The binder covers a helical surface on a phage transcriptional regulator of the RinA family. One stretch of this surface presents leucine and isoleucine side chains among charged residues, and another runs through leucine, serine and tyrosine to a pair of arginines.

Target sequence: MRQKDCQEVEKLNWKKEAENDLRCYMKRKASLNNLRDQILTLRLEQESIKACTADSDPVKGGGSKTEDRWIDNIVKTKRLSLAYSATRRIVALIEKGLDGITEVQKDFLTEFYIDRHDGHVERLMEKYHIETSQVYRIKDEALYYFTVTMYGIMEC

Starting binder sequence: NPSRRELIRFFELLDAILERWKRGEISSEEARSEMREVVEEAGEFREDVEMYASINEELIRILQ

Structure prediction before any mutation:
């Protein structure tokens, strides 16, 4: 009883984490593109700041504002680049998990989590010619195999 | 943090290549080749360094 309860709690925690990762997957992928665009924008801004400084004599009073902008830009560029790396690692783990399951299983996880819309159960029933209980069984199996591939979780 | 410092070092290497290109010291083709070498040396950071290199390549396209 107590050992079984501990394993079920661990299984539920990993299951909840996997569900959350799948729900956030598209937002995290979009964040990668947004972070890249922000980094590029900041890098182009750095070139504009340099051009202004190079075209005129240094102005120490005005240079204080320009130095603050330049320093802020460099710090933000580094911060965003590190955030990109962290987000990419999470996305890569999710994609590894999706590559470890069948196309049918991916379709179920997509309908339930990645791109969920009303009527997803009925669409799967019609597409695969199965009953409602079979839809939930296949979805739970797909989530389990996704979790095993992504986290290396073993059922013992 | 050694891992963050190493990743930033690769970014700085890529930026140094871009600065040499801006000064006219190397061609666009030479800059791209040097950036690929940095990516190939990045080990576990390869994909992060490749993303940053792609930004510097885009800057070359825009600024040329």
């Amino acid at each position: 009883m107590r050992q079984k309860d501990c394993q079920e709690v661990e299984k539920l925690n990993w299951k909840k984490e996997a569900e959350n990762d799948l729900r956030c997957y598209m937002k995290r992928k979009a964040s990668l593109n947004n972070l890249r665009d922000q980094i590029l924008t900041l890098r182009l801004e750095q070139e504009s700041i340099k051009a202004c400084t190079a075209d005129s004599d240094p102005v120490k009073g005005g240079g204080s504002k320009t130095e603050d902008r330049w320093i802020d830009n460099i710090v933000k560029t580094k911060r965003l680049s590190l955030a990109y790396s962290a987000t990419r690692r999470i996305v890569a783990l999710i994609e590894k998990g999706l590559d470890g399951i069948t196309e049918v299983q991916k379709d179920f996880l997509t309908e339930f989590y990645i791109d969920r819309h009303d009527g997803h159960v009925e669409r799967l029933m019609e597409k695969y010619h199965i009953e409602t209980s079979q839809v939930y069984r296949i979805k739970d199996e797909a989530l389990y195999y996704f979790t095993v591939t992504m986290y290396g979780i073993m059922e013992c | 943090n050694p891992s963050r410092r190493e990743l930033i070092r690769f970014f700085e290497l890529l930026d140094a290549i871009l600065e040499r290109w801006k000064r006219g010291e190397i061609s666009s083709e030479e800059a791209r080749s040097e950036m690929r070498e940095v990516v190939e040396e990045a080990g576990e950071f390869r994909e992060d360094v490749e993303m940053y290199a792609s930004i510097n390549e885009e800057l070359i396209r825009i600024l040329q």

All structures and binding outcomes here are computed predictions, not measurements.

The 64-residue minibinder engages the target through its first and third helices. On helix 3, Ile55, Leu59 and Ile62 cover a hydrophobic patch formed by target Ile39, Leu40 and Leu44, while Glu47 and Asp48 meet the target's Arg88 and Arg89 pair. Helix 1 rests against target Ser81 and Leu82 and forms salt bridges with target Arg43, Glu47 and Lys50. Both chains have a Glu47. Each candidate is made from the incumbent, the best design so far, and compared with it.

## Candidate 1

With Y52Q and E58M on helix 3, predicted affinity falls sharply. In the incumbent, Tyr52 hydrogen-bonds to target Arg43 and Glu58 lies against target Leu40. Glutamine may lack tyrosine's reach, and methionine removes a negative charge facing a basic surface, but the candidate has no reliable placement to show which matters. The starting design stays.

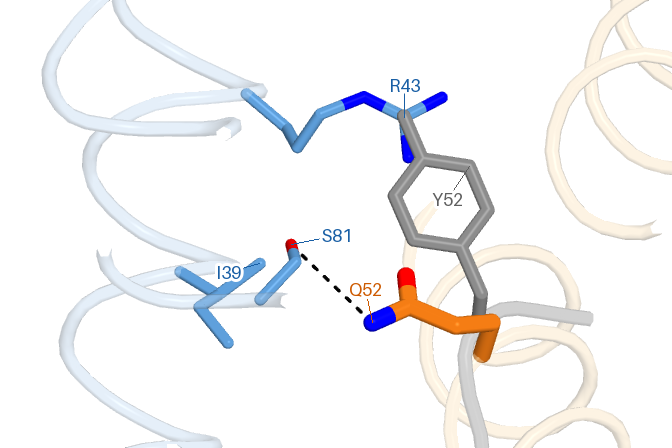
Y52Q near target Ile39, Arg43 and Ser81, with the old side chain gray, the new one orange and target residues blue. Only one of the repeated predictions is pictured each time, with dashes for its possible hydrogen bonds; the discussion ignores those that don't recur across predictions.

## Candidate 2

E12R on helix 1 and M51Y on helix 3 lower predicted affinity and are dropped. The binder sits differently: Arg12 meets target Trp70, whereas Glu12 had no lasting partner, and Tyr51 only grazes target Val75 and Arg79, whereas Met51 lay against Tyr84. A rigid ring may fit the original site less well than flexible methionine.

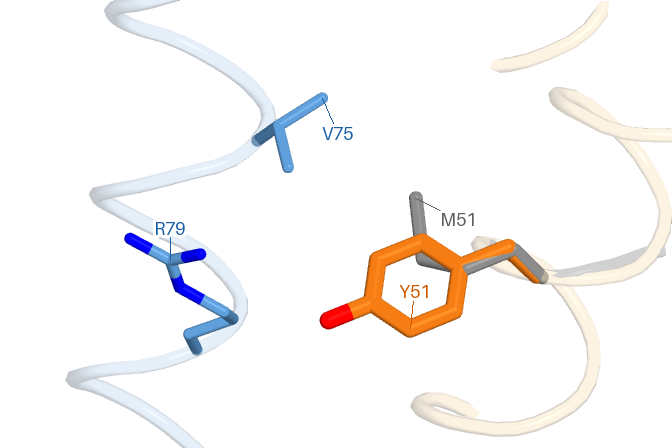
M51Y near target Val75 and Arg79, with the old binder superimposed on the new pose.

## Candidate 3

Predicted affinity holds about level with I55V and I62K, so the incumbent remains. On helix 3, Val55 keeps isoleucine's contacts with target Arg36, Ile39 and Leu40 and adds Arg43. Lys62 still covers target Leu44, probably because the hydrocarbon stem of lysine can stand in for isoleucine.

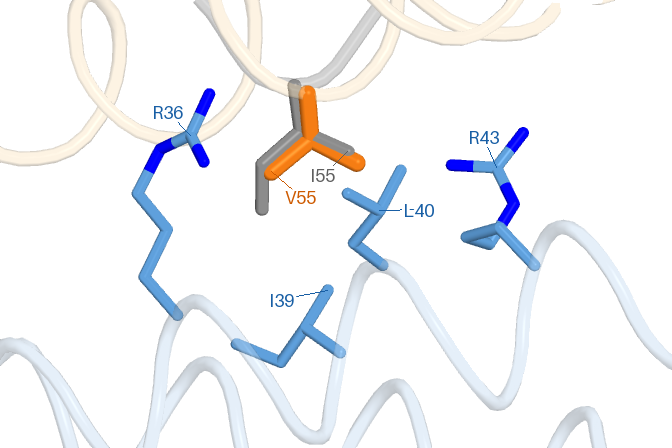
I55V among target Arg36, Ile39, Leu40 and Arg43.

## Candidate 4

P2E and I8L, both on helix 1, raise predicted affinity and give a new incumbent. Leu8 settles against target Lys78 and Leu82, which Ile8 only brushed, while position 2 has no persistent contact before or after. Binder Lys22 loses its packing against target Glu47, and binder Ser54 its backbone hydrogen bond to target Arg36. The gain could reflect leucine's different branching, a change at the start of the helix, or both.

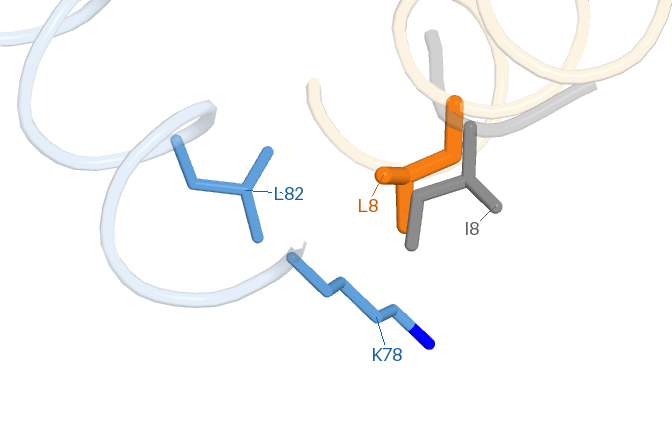
I8L beside target Lys78 and Leu82.

## Candidate 5

R4F on helix 1 and E47S on helix 3 bring a large fall in predicted affinity, and neither is kept. The incumbent's Arg4 only skims target Leu82, but its Glu47 lies along target Arg88 and forms a salt bridge with it. Serine has neither the length nor the charge for that role, a plausible cause, although no dependable complex emerges and R4F may contribute.

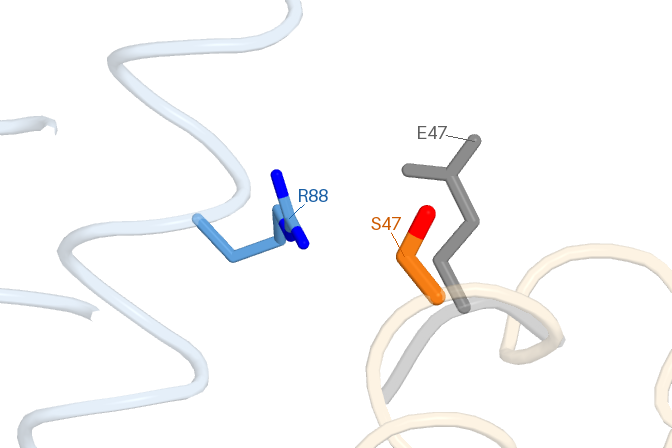
Binder substitution E47S opposite target Arg88.

## Candidate 6

Predicted affinity falls steeply under L18E, Y52H and I55F, leaving the incumbent in place. Beforehand, Leu18 on helix 1 grazes target Arg43, Tyr52 hydrogen-bonds to that arginine and touches target Ser81, and Ile55 sits on the hydrophobic patch. The new contacts are uncertain. Histidine may be too short, phenylalanine too bulky, or glutamate too polar for leucine's place.

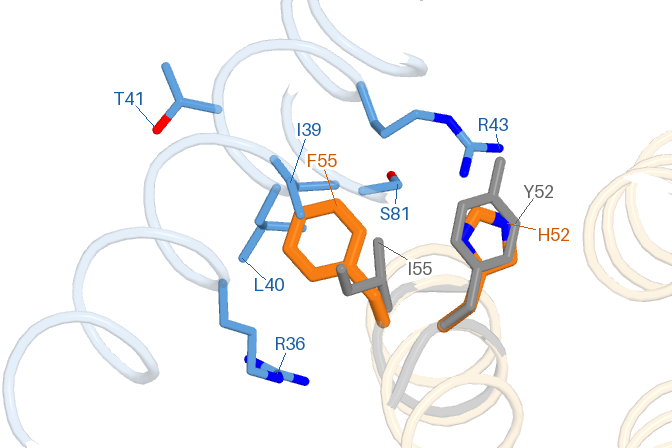
I55F and Y52H superimposed on the earlier pose, near target Arg36, Ile39, Leu40, Arg43 and Ser81.

## Candidate 7

L8Q and L59I are discarded after predicted affinity falls far below the incumbent's. Both replace interface leucines: Leu8 against target Lys78 and Leu82, and Leu59 against target Leu40, Arg43 and Leu44. Glutamine makes an oily contact polar, and isoleucine moves a branch closer to the backbone. Either could spoil the fit, but the binder cannot be placed with confidence.

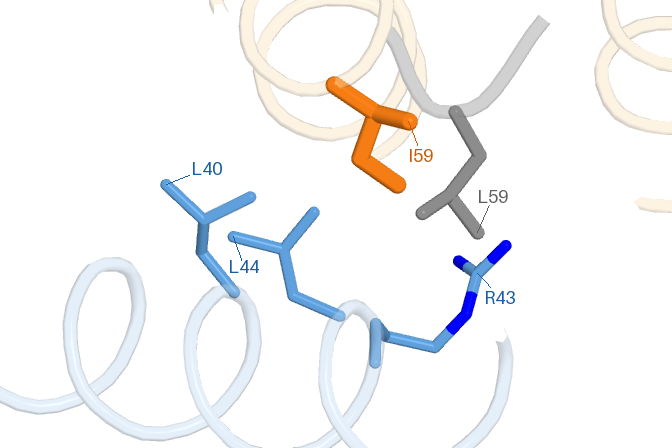
L59I facing target Leu40, Arg43 and Leu44.

## Candidate 8

Combining E44Q in the loop with D48L and Y52W on helix 3 makes predicted affinity fall heavily, and the incumbent stands. Leu48 rests on target Tyr84 and Ser85 but gives up aspartate's hydrogen bond to Ser85 and salt bridges to Arg88 and Arg89. Trp52 lies against target Ile39, Arg43 and Thr77 without tyrosine's hydrogen bond, and Gln44 loses a faint contact with target Arg89. Binder Leu8 and Phe11 also lose their packing. The new nonpolar contacts apparently cannot repay these losses.

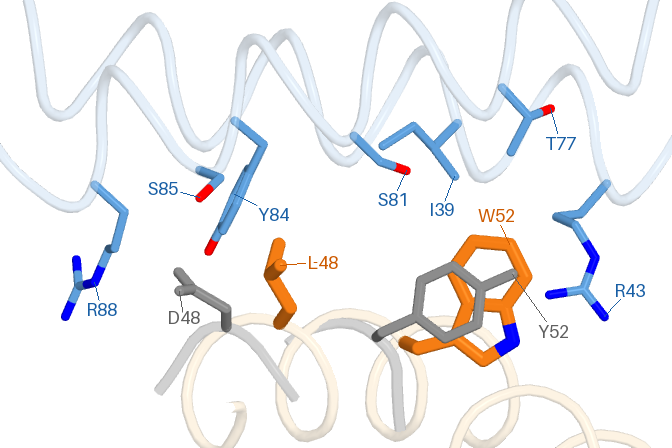
D48L and Y52W with target Ile39, Arg43, Thr77, Tyr84, Ser85 and Arg88.

## Candidate 9

When E47Q accompanies D48L, predicted affinity falls, and both are set aside. The salt bridges from these helix 3 positions to target Arg88 and Arg89 vanish and the binder shifts, leaving Gln47 without a regular partner and Leu48 against target Ile71. This suggests that the acidic pair helps fix where the binder sits.

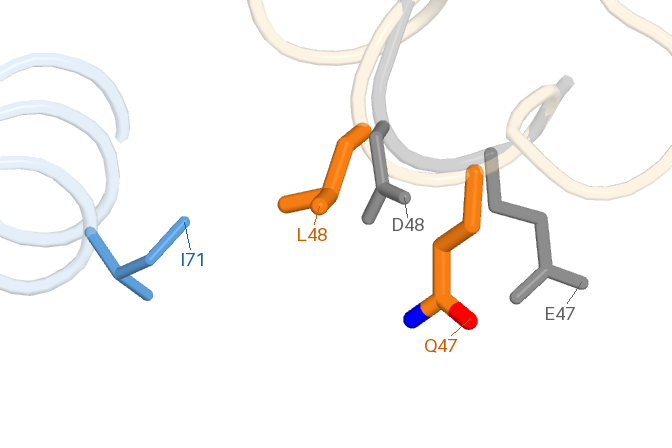
D48L and E47Q with target Ile71, the old binder overlaid on the new pose.

## Candidate 10

E2S and L8I leave predicted affinity essentially unchanged, and the incumbent keeps Glu2 and Leu8. Position 2 still makes no lasting contact, while Ile8 holds target Leu82 but lets go of Lys78. The Lys78 contact therefore seems dispensable, and the gain in candidate 4 may owe something to removing proline from helix 1.

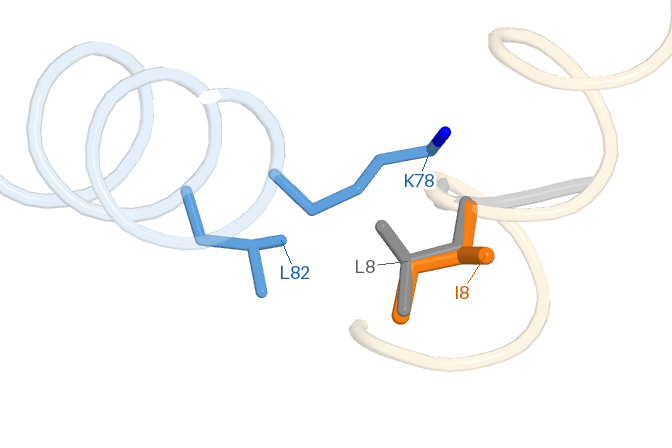
L8I next to target Lys78 and Leu82.

## Candidate 11

Predicted affinity rises with L18F, I55V and I62K, and all three enter the incumbent. On helix 1, Phe18 lies against target Glu47, whereas Leu18 only brushed Arg43. Val55 and Lys62 preserve the isoleucines' contacts with the hydrophobic patch. Binder Met51 gains target Ile39, and the Lys22 and Ser54 contacts lost in candidate 4 return. Because I55V and I62K together were neutral in candidate 3, the broad ring of Phe18 is the likeliest source of the gain, though the background has since changed.

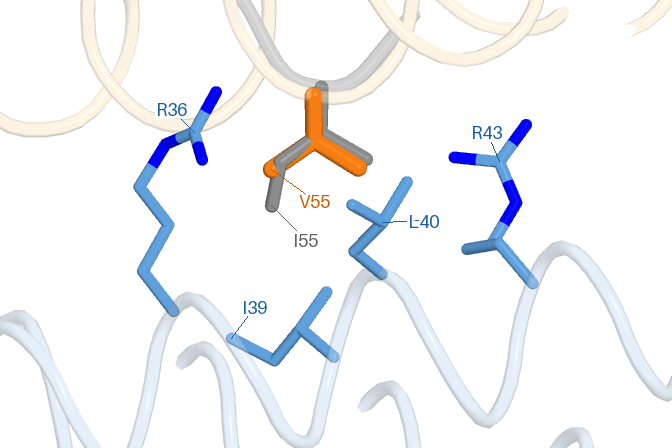
I55V against target Arg36, Ile39, Leu40 and Arg43.

## Candidate 12

D15E, D48E and V55A send predicted affinity sharply down and are not retained. In the incumbent, Asp15 on helix 1 pairs with target Arg43, Asp48 engages target Ser85, Arg88 and Arg89, and Val55 covers target Arg36, Ile39 and Leu40. No trustworthy arrangement is found for the candidate. Longer acids keep their charge but may misplace it, and alanine may leave the patch poorly covered.

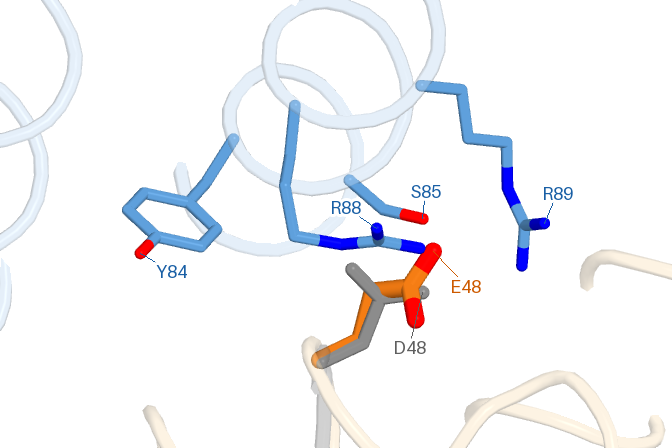
D48E overlaid on the earlier pose, near target Tyr84, Ser85, Arg88 and Arg89.

## Candidate 13

A steep fall in predicted affinity follows E47N, L59G and K62R on helix 3, so the incumbent continues. Asparagine cannot reproduce binder Glu47's salt bridge to target Arg88. Glycine removes the side chain covering target Leu40, Arg43 and Leu44, and tends to destabilize helices. Arginine for the lysine on target Leu44 looks milder, but with the binding mode unresolved, these remain inferences.

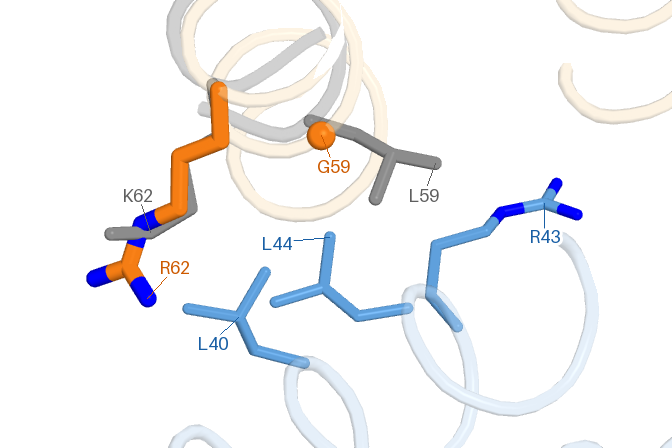
L59G and K62R by target Leu40, Arg43 and Leu44.

## Candidate 14

With R4F and L59F, predicted affinity falls a long way, and neither carries forward. The incumbent's Arg4 leans on target Leu82 and its Leu59 sits among target Leu40, Arg43 and Leu44, but the phenylalanines have no reliably modelled contacts. A ring may crowd position 59, although R4F also appeared in the large loss of candidate 5 and could be responsible.

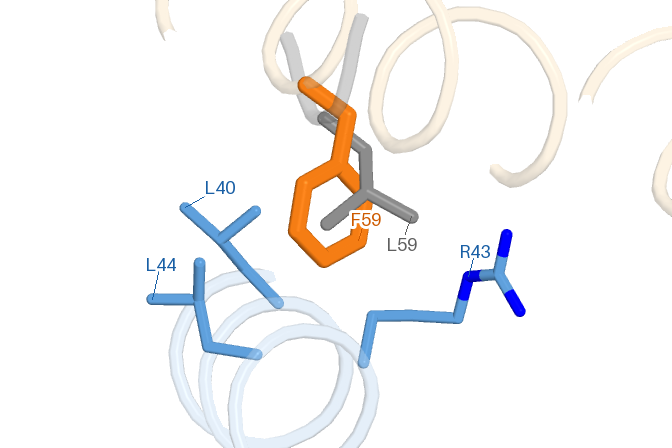
L59F alongside target Leu40, Arg43 and Leu44.

## Candidate 15

K22M on helix 1 and E44D in the loop reduce predicted affinity and are left behind. Lys22 packs against target Glu47 and forms a salt bridge with it, whereas Met22 hardly reaches it. Position 44 stays marginal, near target Arg89. Losing the bridge seems to outweigh both the relief of repulsion from target Lys50 and a new contact between binder Val55 and target Arg43.

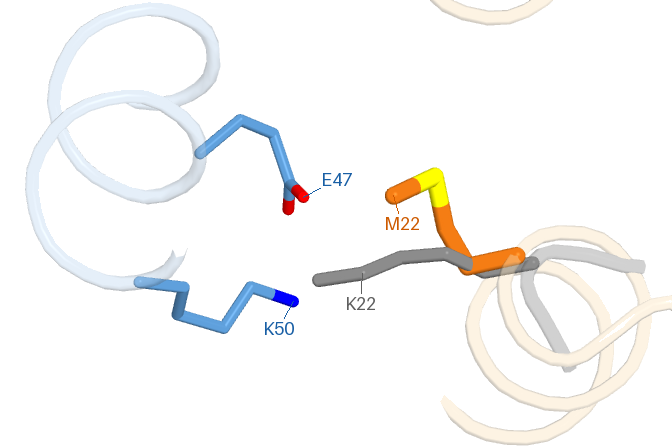
K22M near target Glu47 and Lys50.

## Candidate 16

Predicted affinity falls greatly with F45T and V55Q on helix 3, and the incumbent is unchanged. Phe45 only skims target Arg89, while Val55 is seated against target Arg36, Ile39 and Leu40. The candidate's placement is uncertain. A polar amide probably suits the hydrophobic patch poorly, though losing the Phe45 ring could also matter.

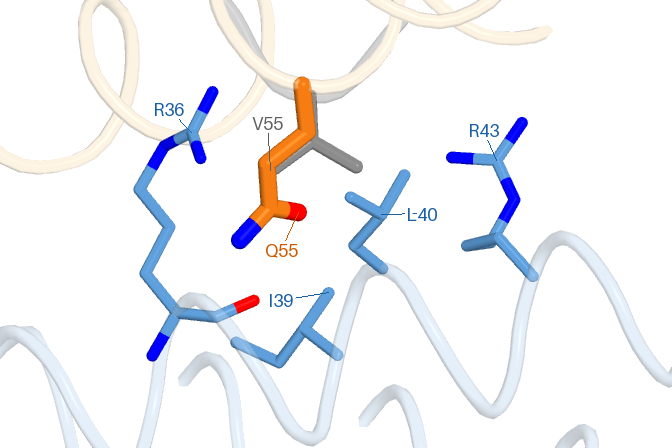
V55Q superimposed on the earlier pose, with target Arg36, Ile39, Leu40 and Arg43.

## Candidate 17

D15E on helix 1 and E57D on helix 3 make predicted affinity rise, and this candidate becomes the incumbent. Glu15 only grazes target Arg43, where Asp15 formed a salt bridge, and position 57 has no steady partner in either form. Binder Tyr52 gains packing against target Ile39 and Arg43. Binder Lys22 and Leu63 stop packing against target Glu47, and Lys22 is no longer close to target Lys50. These mixed changes do not clearly explain the gain, but the result suggests that D15E alone did not cause the loss in candidate 12.

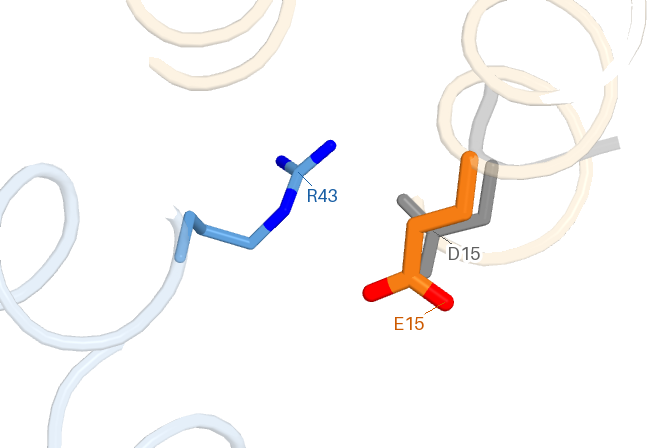
D15E beside target Arg43.

## Candidate 18

R4D, F11M and E15D, all on helix 1, leave predicted affinity about where it was and are not adopted. Asp4 and Met11 take over their predecessors' contacts with target Leu82 and Ser81, respectively. Asp15 restores the salt bridge to target Arg43, which now packs against binder Val55 instead of Tyr52. Binder Leu63 regains target Glu47, and Lys22 again approaches the like charge of target Lys50. The exchanges may roughly cancel.

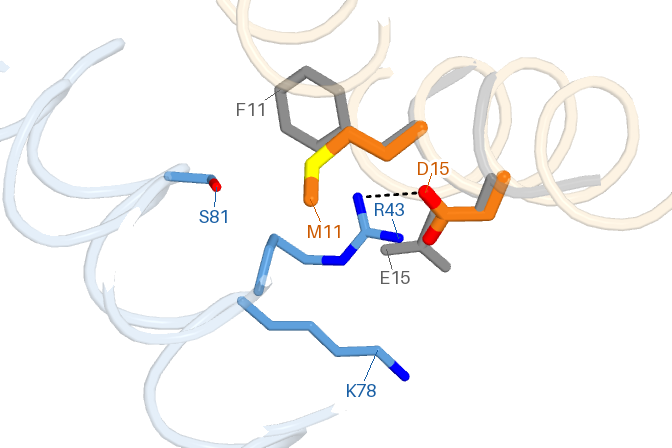
F11M and E15D with target Arg43, Lys78 and Ser81.

## The resulting design

Candidate 17 is the best design overall, with a confidently modelled interface and predicted affinity far above that of the start. It carries P2E, I8L, D15E, L18F, I55V, E57D and I62K.

Final binder sequence: NESRRELLRFFELLEAIFERWKRGEISSEEARSEMREVVEEAGEFREDVEMYASVNDELIRKLQ

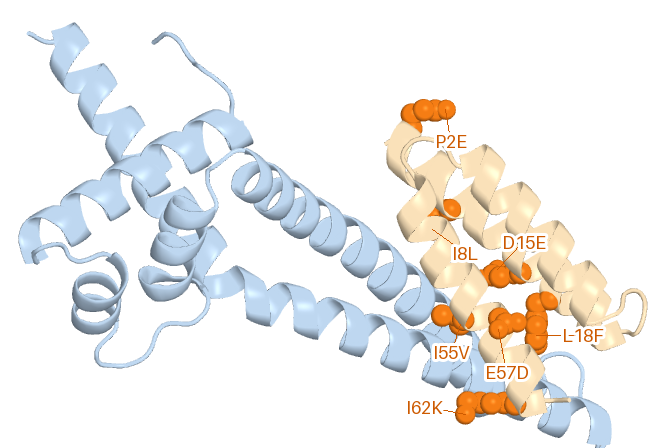
The whole final complex, with the target pale blue, the binder pale orange and side chains that differ from the start as orange spheres.

## What this target favors

The predictions favor a binder whose third helix joins the hydrophobic patch to the arginine pair. Because substitutions came in groups, the preference at any one position is an inference. Over target Ile39, Leu40 and Leu44, the favored binder residues are valine or isoleucine at 55 and leucine at 59, with isoleucine or lysine at 62. Opposite target Ser85, Arg88 and Arg89, they are the acids Glu47 and Asp48. Between these sites, flexible Met51 packs against target Arg36, Ile39 and Tyr84, and Tyr52 offers both a ring and a hydrogen bond to target Arg43.

On helix 1, the predictions favor aromatic Phe18 and positive Lys22 against target Glu47, and leucine or isoleucine at 8 against target Leu82. Position 15 appears to accept either acid, and positions 4 and 11 show some latitude.

The changes to avoid are those that accompany falls in predicted affinity: neutralizing binder positions 47 or 48, lengthening Asp48, replacing Tyr52 or Leu59, and making position 55 tiny, polar or aromatic. Phenylalanine at 4, glutamine at 8, tyrosine at 51 and loss of the charge at 22 also deserve caution.